# Reshaping a nanobody against a DUF2384 protein

The target is a bacterial protein containing a DUF2384 domain. Its site combines a patch of helices and an adjoining loop with the C-terminal tail, which offers aromatic rings and exposed backbone.

Target sequence: MANIDVPASAFTDTAEFIDTARKGVAGKVVKQAVDVFGQRELFVRLVGVSSANLHRVYQRKALGPTQSEALLDVLRVFSRASTALGGLDVAREWLDTPLPALGGERPLELCDTFGGRRLVRDAIARIEYGEFP

Starting nanobody: QVQLVESGGGLVQAGGSLRLSCAASGYTSRIVGMGWYRQAPGKERELVAGIRFASGRTYYADSVKGRFTISRDNAKNTVYLQMNSLKPEDTAVYYCAAETWRVNRYIYWGQGTQVTVSS

Predicted starting complex, target first:
């Protein structure tokens, strides 16, 4: 994702993902993610602040390890969706569409929790590798 | 809002080859995979071959494995079915199908193209 200051290797190399999360992701990455994907309320819930205080998160030099891991994991899910669907615009549409496979939930609404992101990954894997009926 | 047009069917002698084409138009950005089905008279429609766009993973029915090859032209929303070593039992109407992420799998169907393999 060209407009987000996280190395692509952090999404594909588990050791680098962990190291990046432990060092802390810069708060500006949250702003970049909101600018690219919209859905400000997802990131409010993800970082665990009030909606009014999200802009203060943007100014932090580093987020805590838990916030950083969650943010990186969301970005990894979004990156995989973009690849699987053939582009960022299609992925943004998909993420915001209620899906029967997710009980009518939008993938974006599930991305604030680890369990929710697991379900979204399963849906992406279905797109990538699902059996034909 | 996806239209699928098959071409390339016809009459061929056993042992021969045909290449089917399926061109997709309309809202093609939502297509995640395409496949070929066939239906012989008095039989149910069966999946013959499929391809997932993101992974490139292919699927083949056992009855055609090693003889048929599905491929995709990424620059066009077109898939092909190369059918080699054709047998009379391959005689059927061949249908292209497209799966999108918004609707049930293979809900977009072409009109079909007849393949007839003579002895």
């Amino acid at each position: 994702m060209a407009n987000i200051d996280v190395p692509a290797s952090a999404f594909t190399d588990t050791a680098e993902f962990i190291d990046t999360a432990r060092k802390g992701v810069a708060g500006k990455v949250v702003k970049q993610a909101v600018d690219v994907f919209g859905q400000r309320e997802l990131f409010v819930r993800l970082v665990g602040v009030s909606s009014a205080n999200l802009h203060r998160v943007y100014q932090r030099k580093a987020l805590g390890p838990t916030q950083s891991e969650a943010l990186l994991d969301v970005l990894r899910v979004f990156s995989r969706a973009s690849t699987a669907l053939g582009g960022l615009d299609v992925a943004r549409e998909w993420l915001d569409t209620p899906l029967p496979a997710l009980g009518g939930e939008r993938p974006l609404e599930l991305c604030d929790t680890f369990g929710g992101r697991r379900l979204v990954r399963d849906a992406i894997a279905r797109i990538e590798y699902g059996e034909f009926p | 809002q996806v239209q699928l047009v098959e071409s390339g069917g016809g009459l061929v002698q056993a042992g021969g080859s045909l290449r089917l084409s399926c061109a997709a138009s309309g809202y093609t950005s939502r297509i995640v995979g395409m496949g070929w089905y066939r239906q012989a008279p008095g039989k149910e429609r069966e999946l013959v071959a499929g391809i997932r766009f993101a992974s490139g993973r292919t699927y083949y029915a056992d009855s055609v494995k090693g003889r048929f090859t599905i491929s995709r032209d990424n620059a066009k929303n077109t898939v092909y079915l190369q059918m080699n070593s054709l047998k009379p039992e391959d005689t059927a109407v061949y249908y292209c199908a497209a799966e999108t992420w918004r609707v049930n799998r293979y809900i977009y169907w072409g009109q079909g193209t007849q393949v007839t393999v003579s002895s």

Every structure and change in binding described here comes from computation, not measurement. Numbering is sequential along each chain and follows no antibody scheme. All replacements are in the binder, and each variant is built on the running best and compared with it.

## CDR2 and its neighbours

The first variant is Gly50→Met/Arg52→Tyr, in CDR2. Gly50 grazes target Phe132, while Arg52 lies against target Glu128 and Phe132 and hydrogen-bonds to the backbone of Arg126 and Ile127. The pair is predicted to be harmful. Both new side chains meet target Phe132, but the backbone bonds vanish and binder Trp101 loses target Glu93 and Trp94. The added packing may not repay those losses.

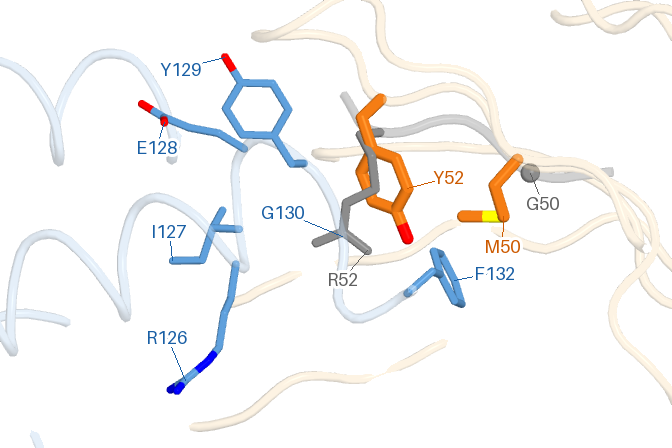
Gly50→Met/Arg52→Tyr near target Glu128 and Phe132, with old side chains gray, new ones orange and target residues blue. In every panel, a dashed line is a polar contact in that particular model; the text counts only contacts that most of the models share.

Val32→Ile/Ala54→Leu enlarges a CDR1 residue touching target Ile127 and a CDR2 residue touching target Ala84 and Glu128. This is predicted to be very harmful. No reliable pose emerges, perhaps because one or both positions lack room.

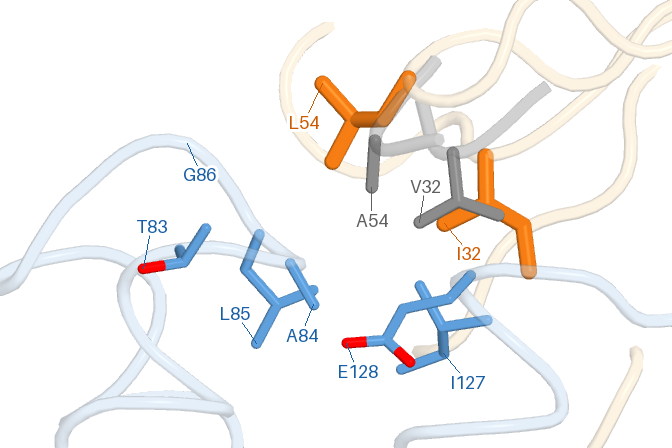
Val32→Ile/Ala54→Leu beside target Ala84, Ile127 and Glu128.

Gly50→Gln/Tyr106→Phe changes the glycine near target Phe132 and a CDR3 tyrosine with no lasting contact. The predicted effect is harmful. Gln50 bonds to the backbone of target Phe132, but binder Leu47 and Arg52 lose that residue, suggesting that glutamine displaces its neighbours.

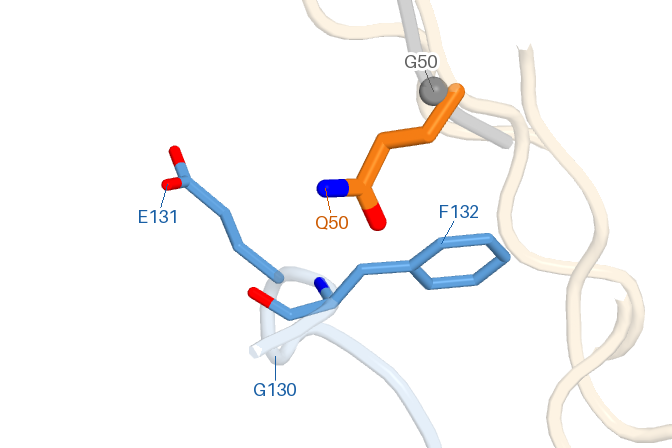
Gly50→Gln beside target Gly130, Glu131 and Phe132.

## CDR3 between helix and tail

Ser55→Pro/Arg105→Phe replaces two hydrogen-bond donors, which reach the backbone of target Glu128 and Glu131 respectively. It is predicted to be harmful. Pro55 rests on target Glu128 and Tyr129, and Phe105 on target Arg126 and Ile127. Neither side chain can donate a hydrogen bond, which may explain the cost.

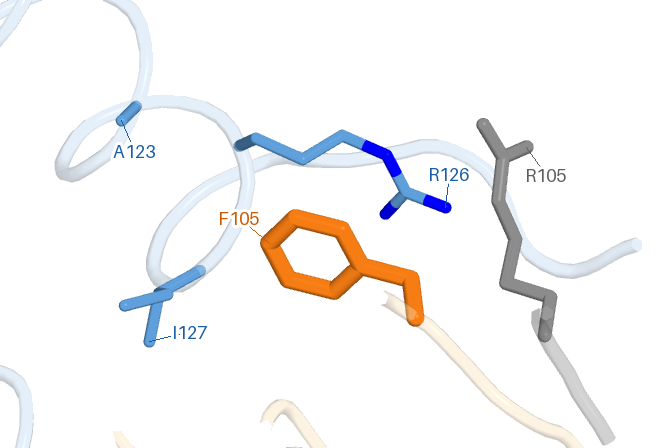
Arg105→Phe near target Arg126 and Ile127, with the old binder laid onto the new pose.

In Arg102→Lys/Tyr106→Phe, the old arginine forms a salt bridge with target Glu93, and the tyrosine has no regular partner. The combination is predicted to be helpful, and both replacements enter the running best. Neither new residue holds a steady contact. However, binder Arg52 moves its backbone bonds to target Gly130 and Glu131, and binder Tyr59 gains target Phe132. The tail may sit better, though neither replacement can be credited alone.

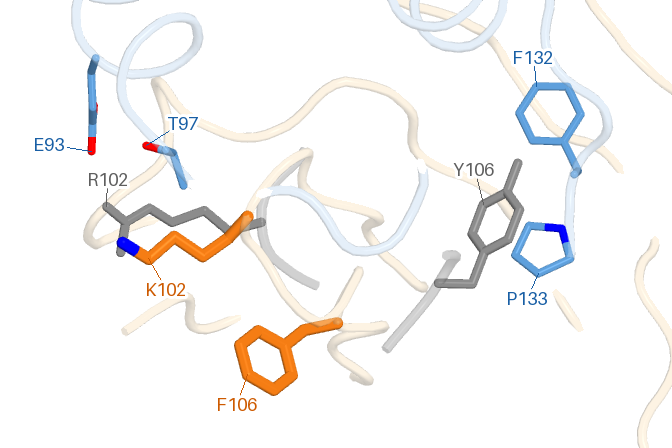
Arg102→Lys/Tyr106→Phe with target Glu93, Thr97, Phe132 and Pro133.

## CDR1 at the helical patch

Ser29→Tyr puts a ring where serine only brushes target Leu85 and Val90. The replacement is predicted to be harmful. Tyr29 and binder Arg30 both settle against target Val90, so the contacts do not explain the loss.

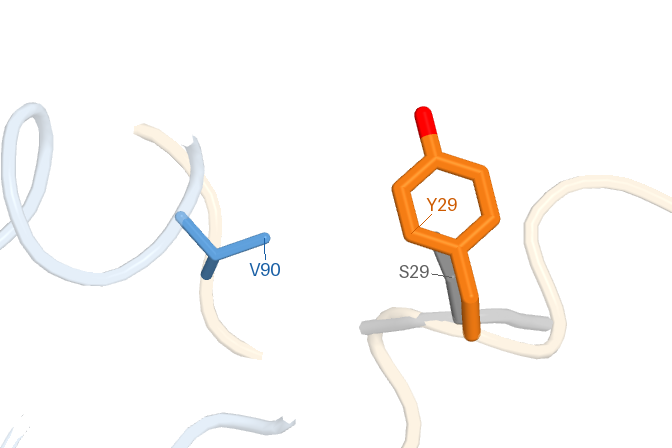
Ser29→Tyr near target Val90, with the old binder laid onto the new pose.

Ser29→Phe places a ring without the hydroxyl at the same light contact. Here the prediction is strongly harmful. Phe29 also meets target Val90, while binder Arg57 loses its bond to the backbone of target Gly130. Serine may support a loop shape that the rings disturb.

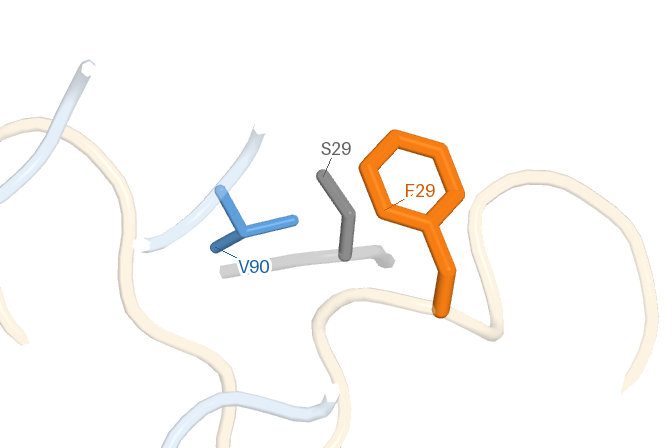
Ser29→Phe beside target Val90.

## CDR2 along the tail

Gly50→Lys/Ser55→Ala adds a charge near target Phe132 and removes the hydroxyl that bonds to target Glu128. Together they are predicted to be very harmful. The complex cannot be modelled with confidence; crowding, buried charge or the missing bond could each contribute.

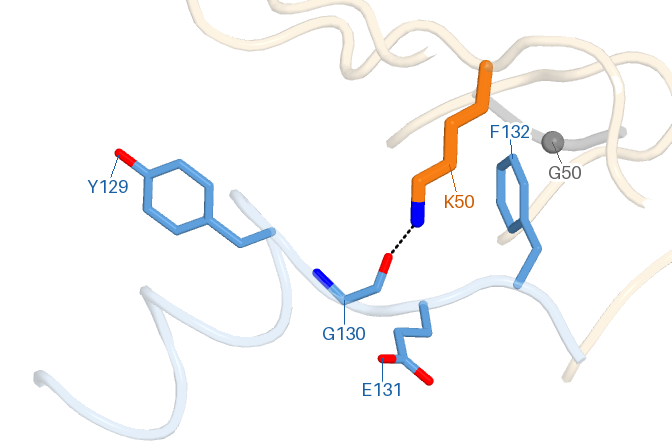
Gly50→Lys beside target Tyr129 through Phe132.

Next comes Arg52→Trp/Ala54→Val. Arg52 now bonds to the backbone of target Gly130 and Glu131, and Ala54 sits against target Ala84 and Glu128. The variant is predicted to be severely harmful. Its placement is uncertain, so excess bulk and lost bonds are only possible causes.

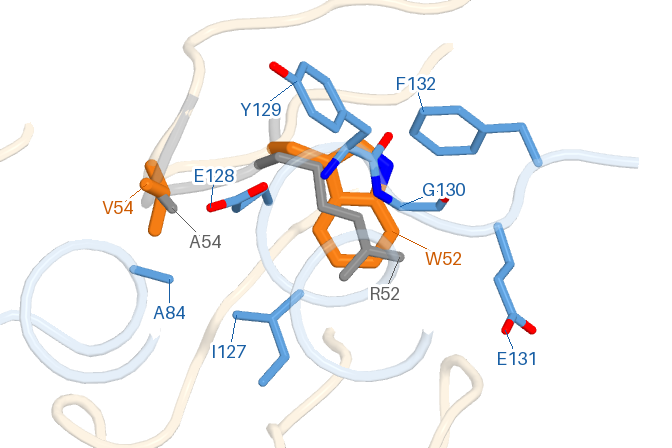
Arg52→Trp/Ala54→Val with target Ala84 and Ile127 through Phe132.

Arg52→Ile changes only the arginine, which adds packing against target Glu128, Gly130 and Phe132 to those bonds. It is predicted to be harmful. Ile52 still touches target Tyr129, Gly130 and Phe132 but forms no hydrogen bonds with them, suggesting that nonpolar contact is an incomplete substitute.

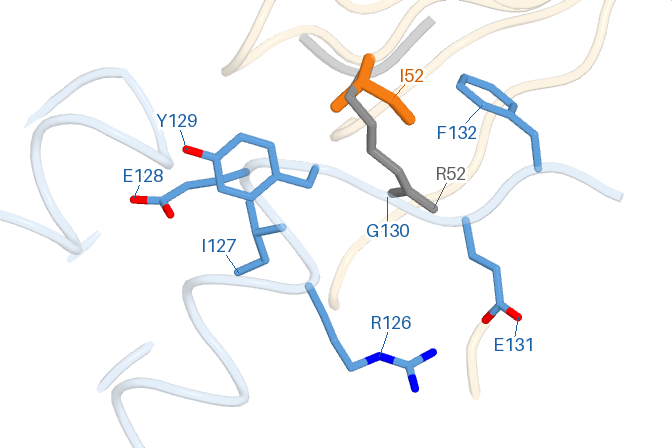
Arg52→Ile along target Arg126 through Phe132.

Gly50→Tyr alters just the glycine that skims target Phe132. Its predicted effect is very harmful, and no dependable pose results. As with methionine, glutamine and lysine, the side chain probably takes space that the tail needs.

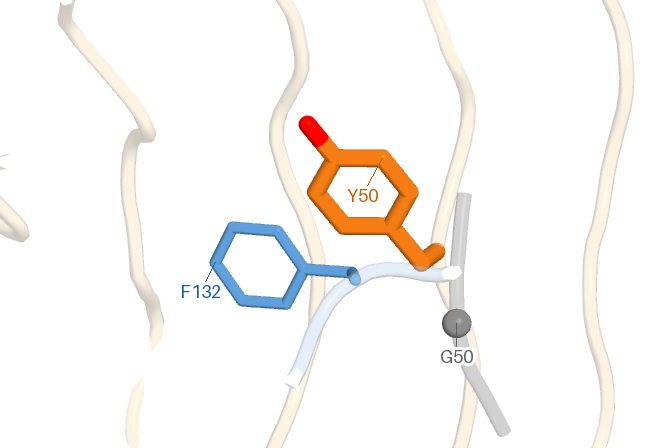
Gly50→Tyr beside target Phe132.

Arg52→His/Trp101→Thr shortens both the arginine on the tail and the CDR3 tryptophan that spans target Leu85, Glu93, Trp94, Thr97 and Leu99. This pairing is predicted to be harmful. The binder adopts a different pose in which neither new residue keeps a contact, plausibly because they cannot reach the old partners.

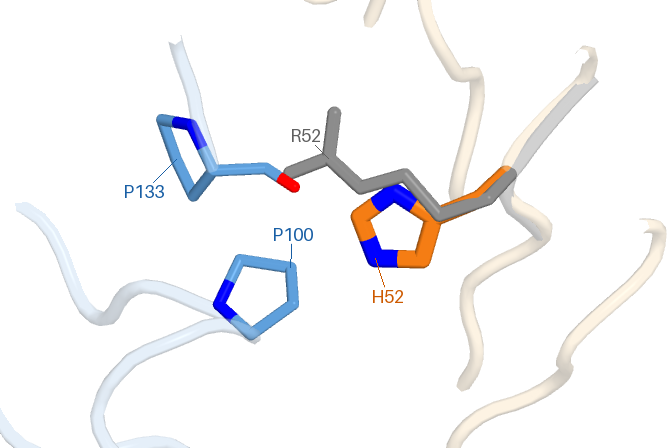
Arg52→His with target Pro100 and Pro133, the old binder laid onto the new pose.

## Light contacts in CDR1 and CDR2

Gly33→Ala adds a methyl group at a CDR1 position with no consistent target contact. It is predicted to be helpful and joins the running best. Ala33 lightly touches target Phe132. So faint a contact explains little, but alanine may fill a small gap or steady the backbone.

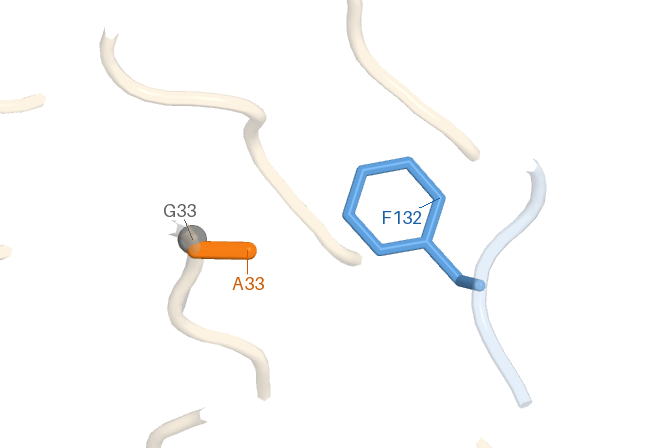
Gly33→Ala beside target Phe132.

Ile51→Gln puts a polar side chain at a CDR2 position that scarcely meets target Phe132. The change is predicted to be harmless, leaving binding about level, and is not carried forward. Gln51 makes the same marginal contact, so this side chain probably contributes little to the interface.

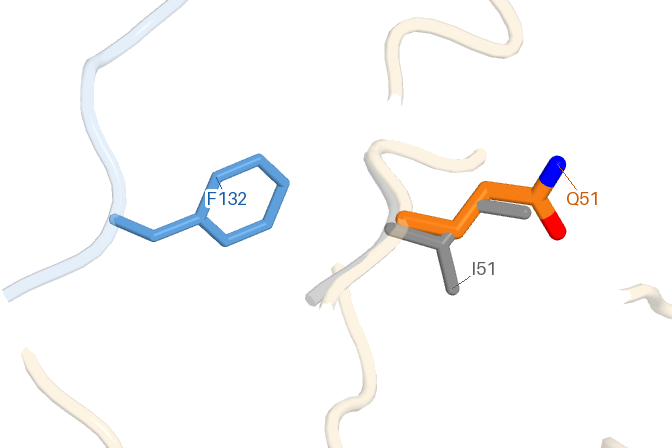
Ile51→Gln near target Phe132.

Ser29→Gly removes the small side chain beside target Leu85 and Val90. This is predicted to be highly harmful. Gly29 keeps those faint contacts, but CDR3 shifts: Trp101 trades target Leu85 and Val90 for Ile127, and binder Lys102 gains a salt bridge with target Glu93. Since larger and smaller residues both fare poorly, serine may help organize the loop.

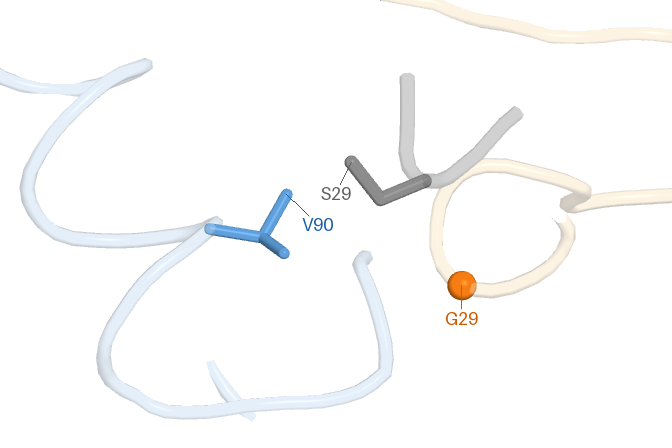
Ser29→Gly near target Val90.

## Long side chains in CDR2 and CDR3

Arg52→Lys/Arg105→Glu keeps one charge and reverses another. In the running best, Arg52 bonds to the backbone of target Gly130, and Arg105 only grazes target Pro133. The result is predicted to be harmful. Lys52 bonds to target Gly130 and Glu131, but Glu105 finds no partner and binder Arg57 loses its bond to target Gly130. Either replacement could be responsible.

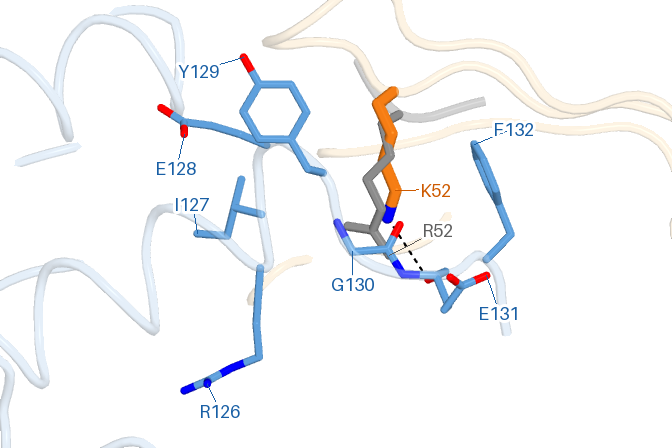
Arg52→Lys along target Arg126 through Phe132.

Arg52→Lys/Trp101→Phe combines the same replacement on the tail with a smaller ring where tryptophan covers the target's helical patch. It is predicted to be very harmful. No trustworthy pose is found. Phenylalanine may cover too little of the patch, although its effect is not separated from that of lysine.

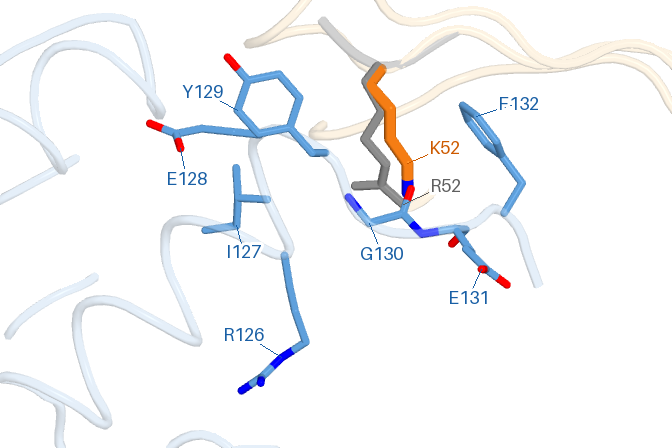
Arg52→Lys near target Arg126 through Phe132, with the variant laid onto the earlier design's pose.

## The whole interface

The best design carries Gly33→Ala/Arg102→Lys/Tyr106→Phe. It is predicted to bind far better than the start, with a confidently modelled interface in which Phe106 now lies against target Phe132 and Pro133.

Final nanobody: QVQLVESGGGLVQAGGSLRLSCAASGYTSRIVAMGWYRQAPGKERELVAGIRFASGRTYYADSVKGRFTISRDNAKNTVYLQMNSLKPEDTAVYYCAAETWKVNRFIYWGQGTQVTVSS

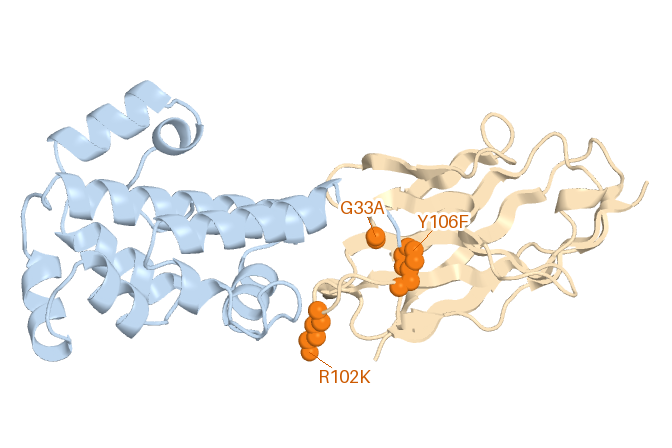
The final complex, with the target pale blue, the binder pale orange and the side chains that differ from the start as orange spheres.

On the target's helical patch, the predictions favor a broad aromatic side chain, binder Trp101, accompanied by a salt bridge from binder Arg30 to target Glu93. Along the tail, they favor hydrogen-bond donors for the exposed backbone, supplied by binder Tyr37, Arg52, Ser55 and Arg57. Around target Phe132, they favor nonpolar surfaces from binder Leu47, Tyr59 and Phe106, with a small Ala33 nearby. Binder Lys102 is favored together with Phe106, without needing a salt bridge.

The predictions argue against adding bulk at binder Gly50, exchanging Ser29 for a ring or glycine, or giving up Arg52. Enlarging binder Val32 or Ala54 and shrinking Trp101 also look unfavorable, though that evidence comes only from paired replacements. Overall, they favor leaving the tail room and meeting its backbone with hydrogen bonds over simply adding contact.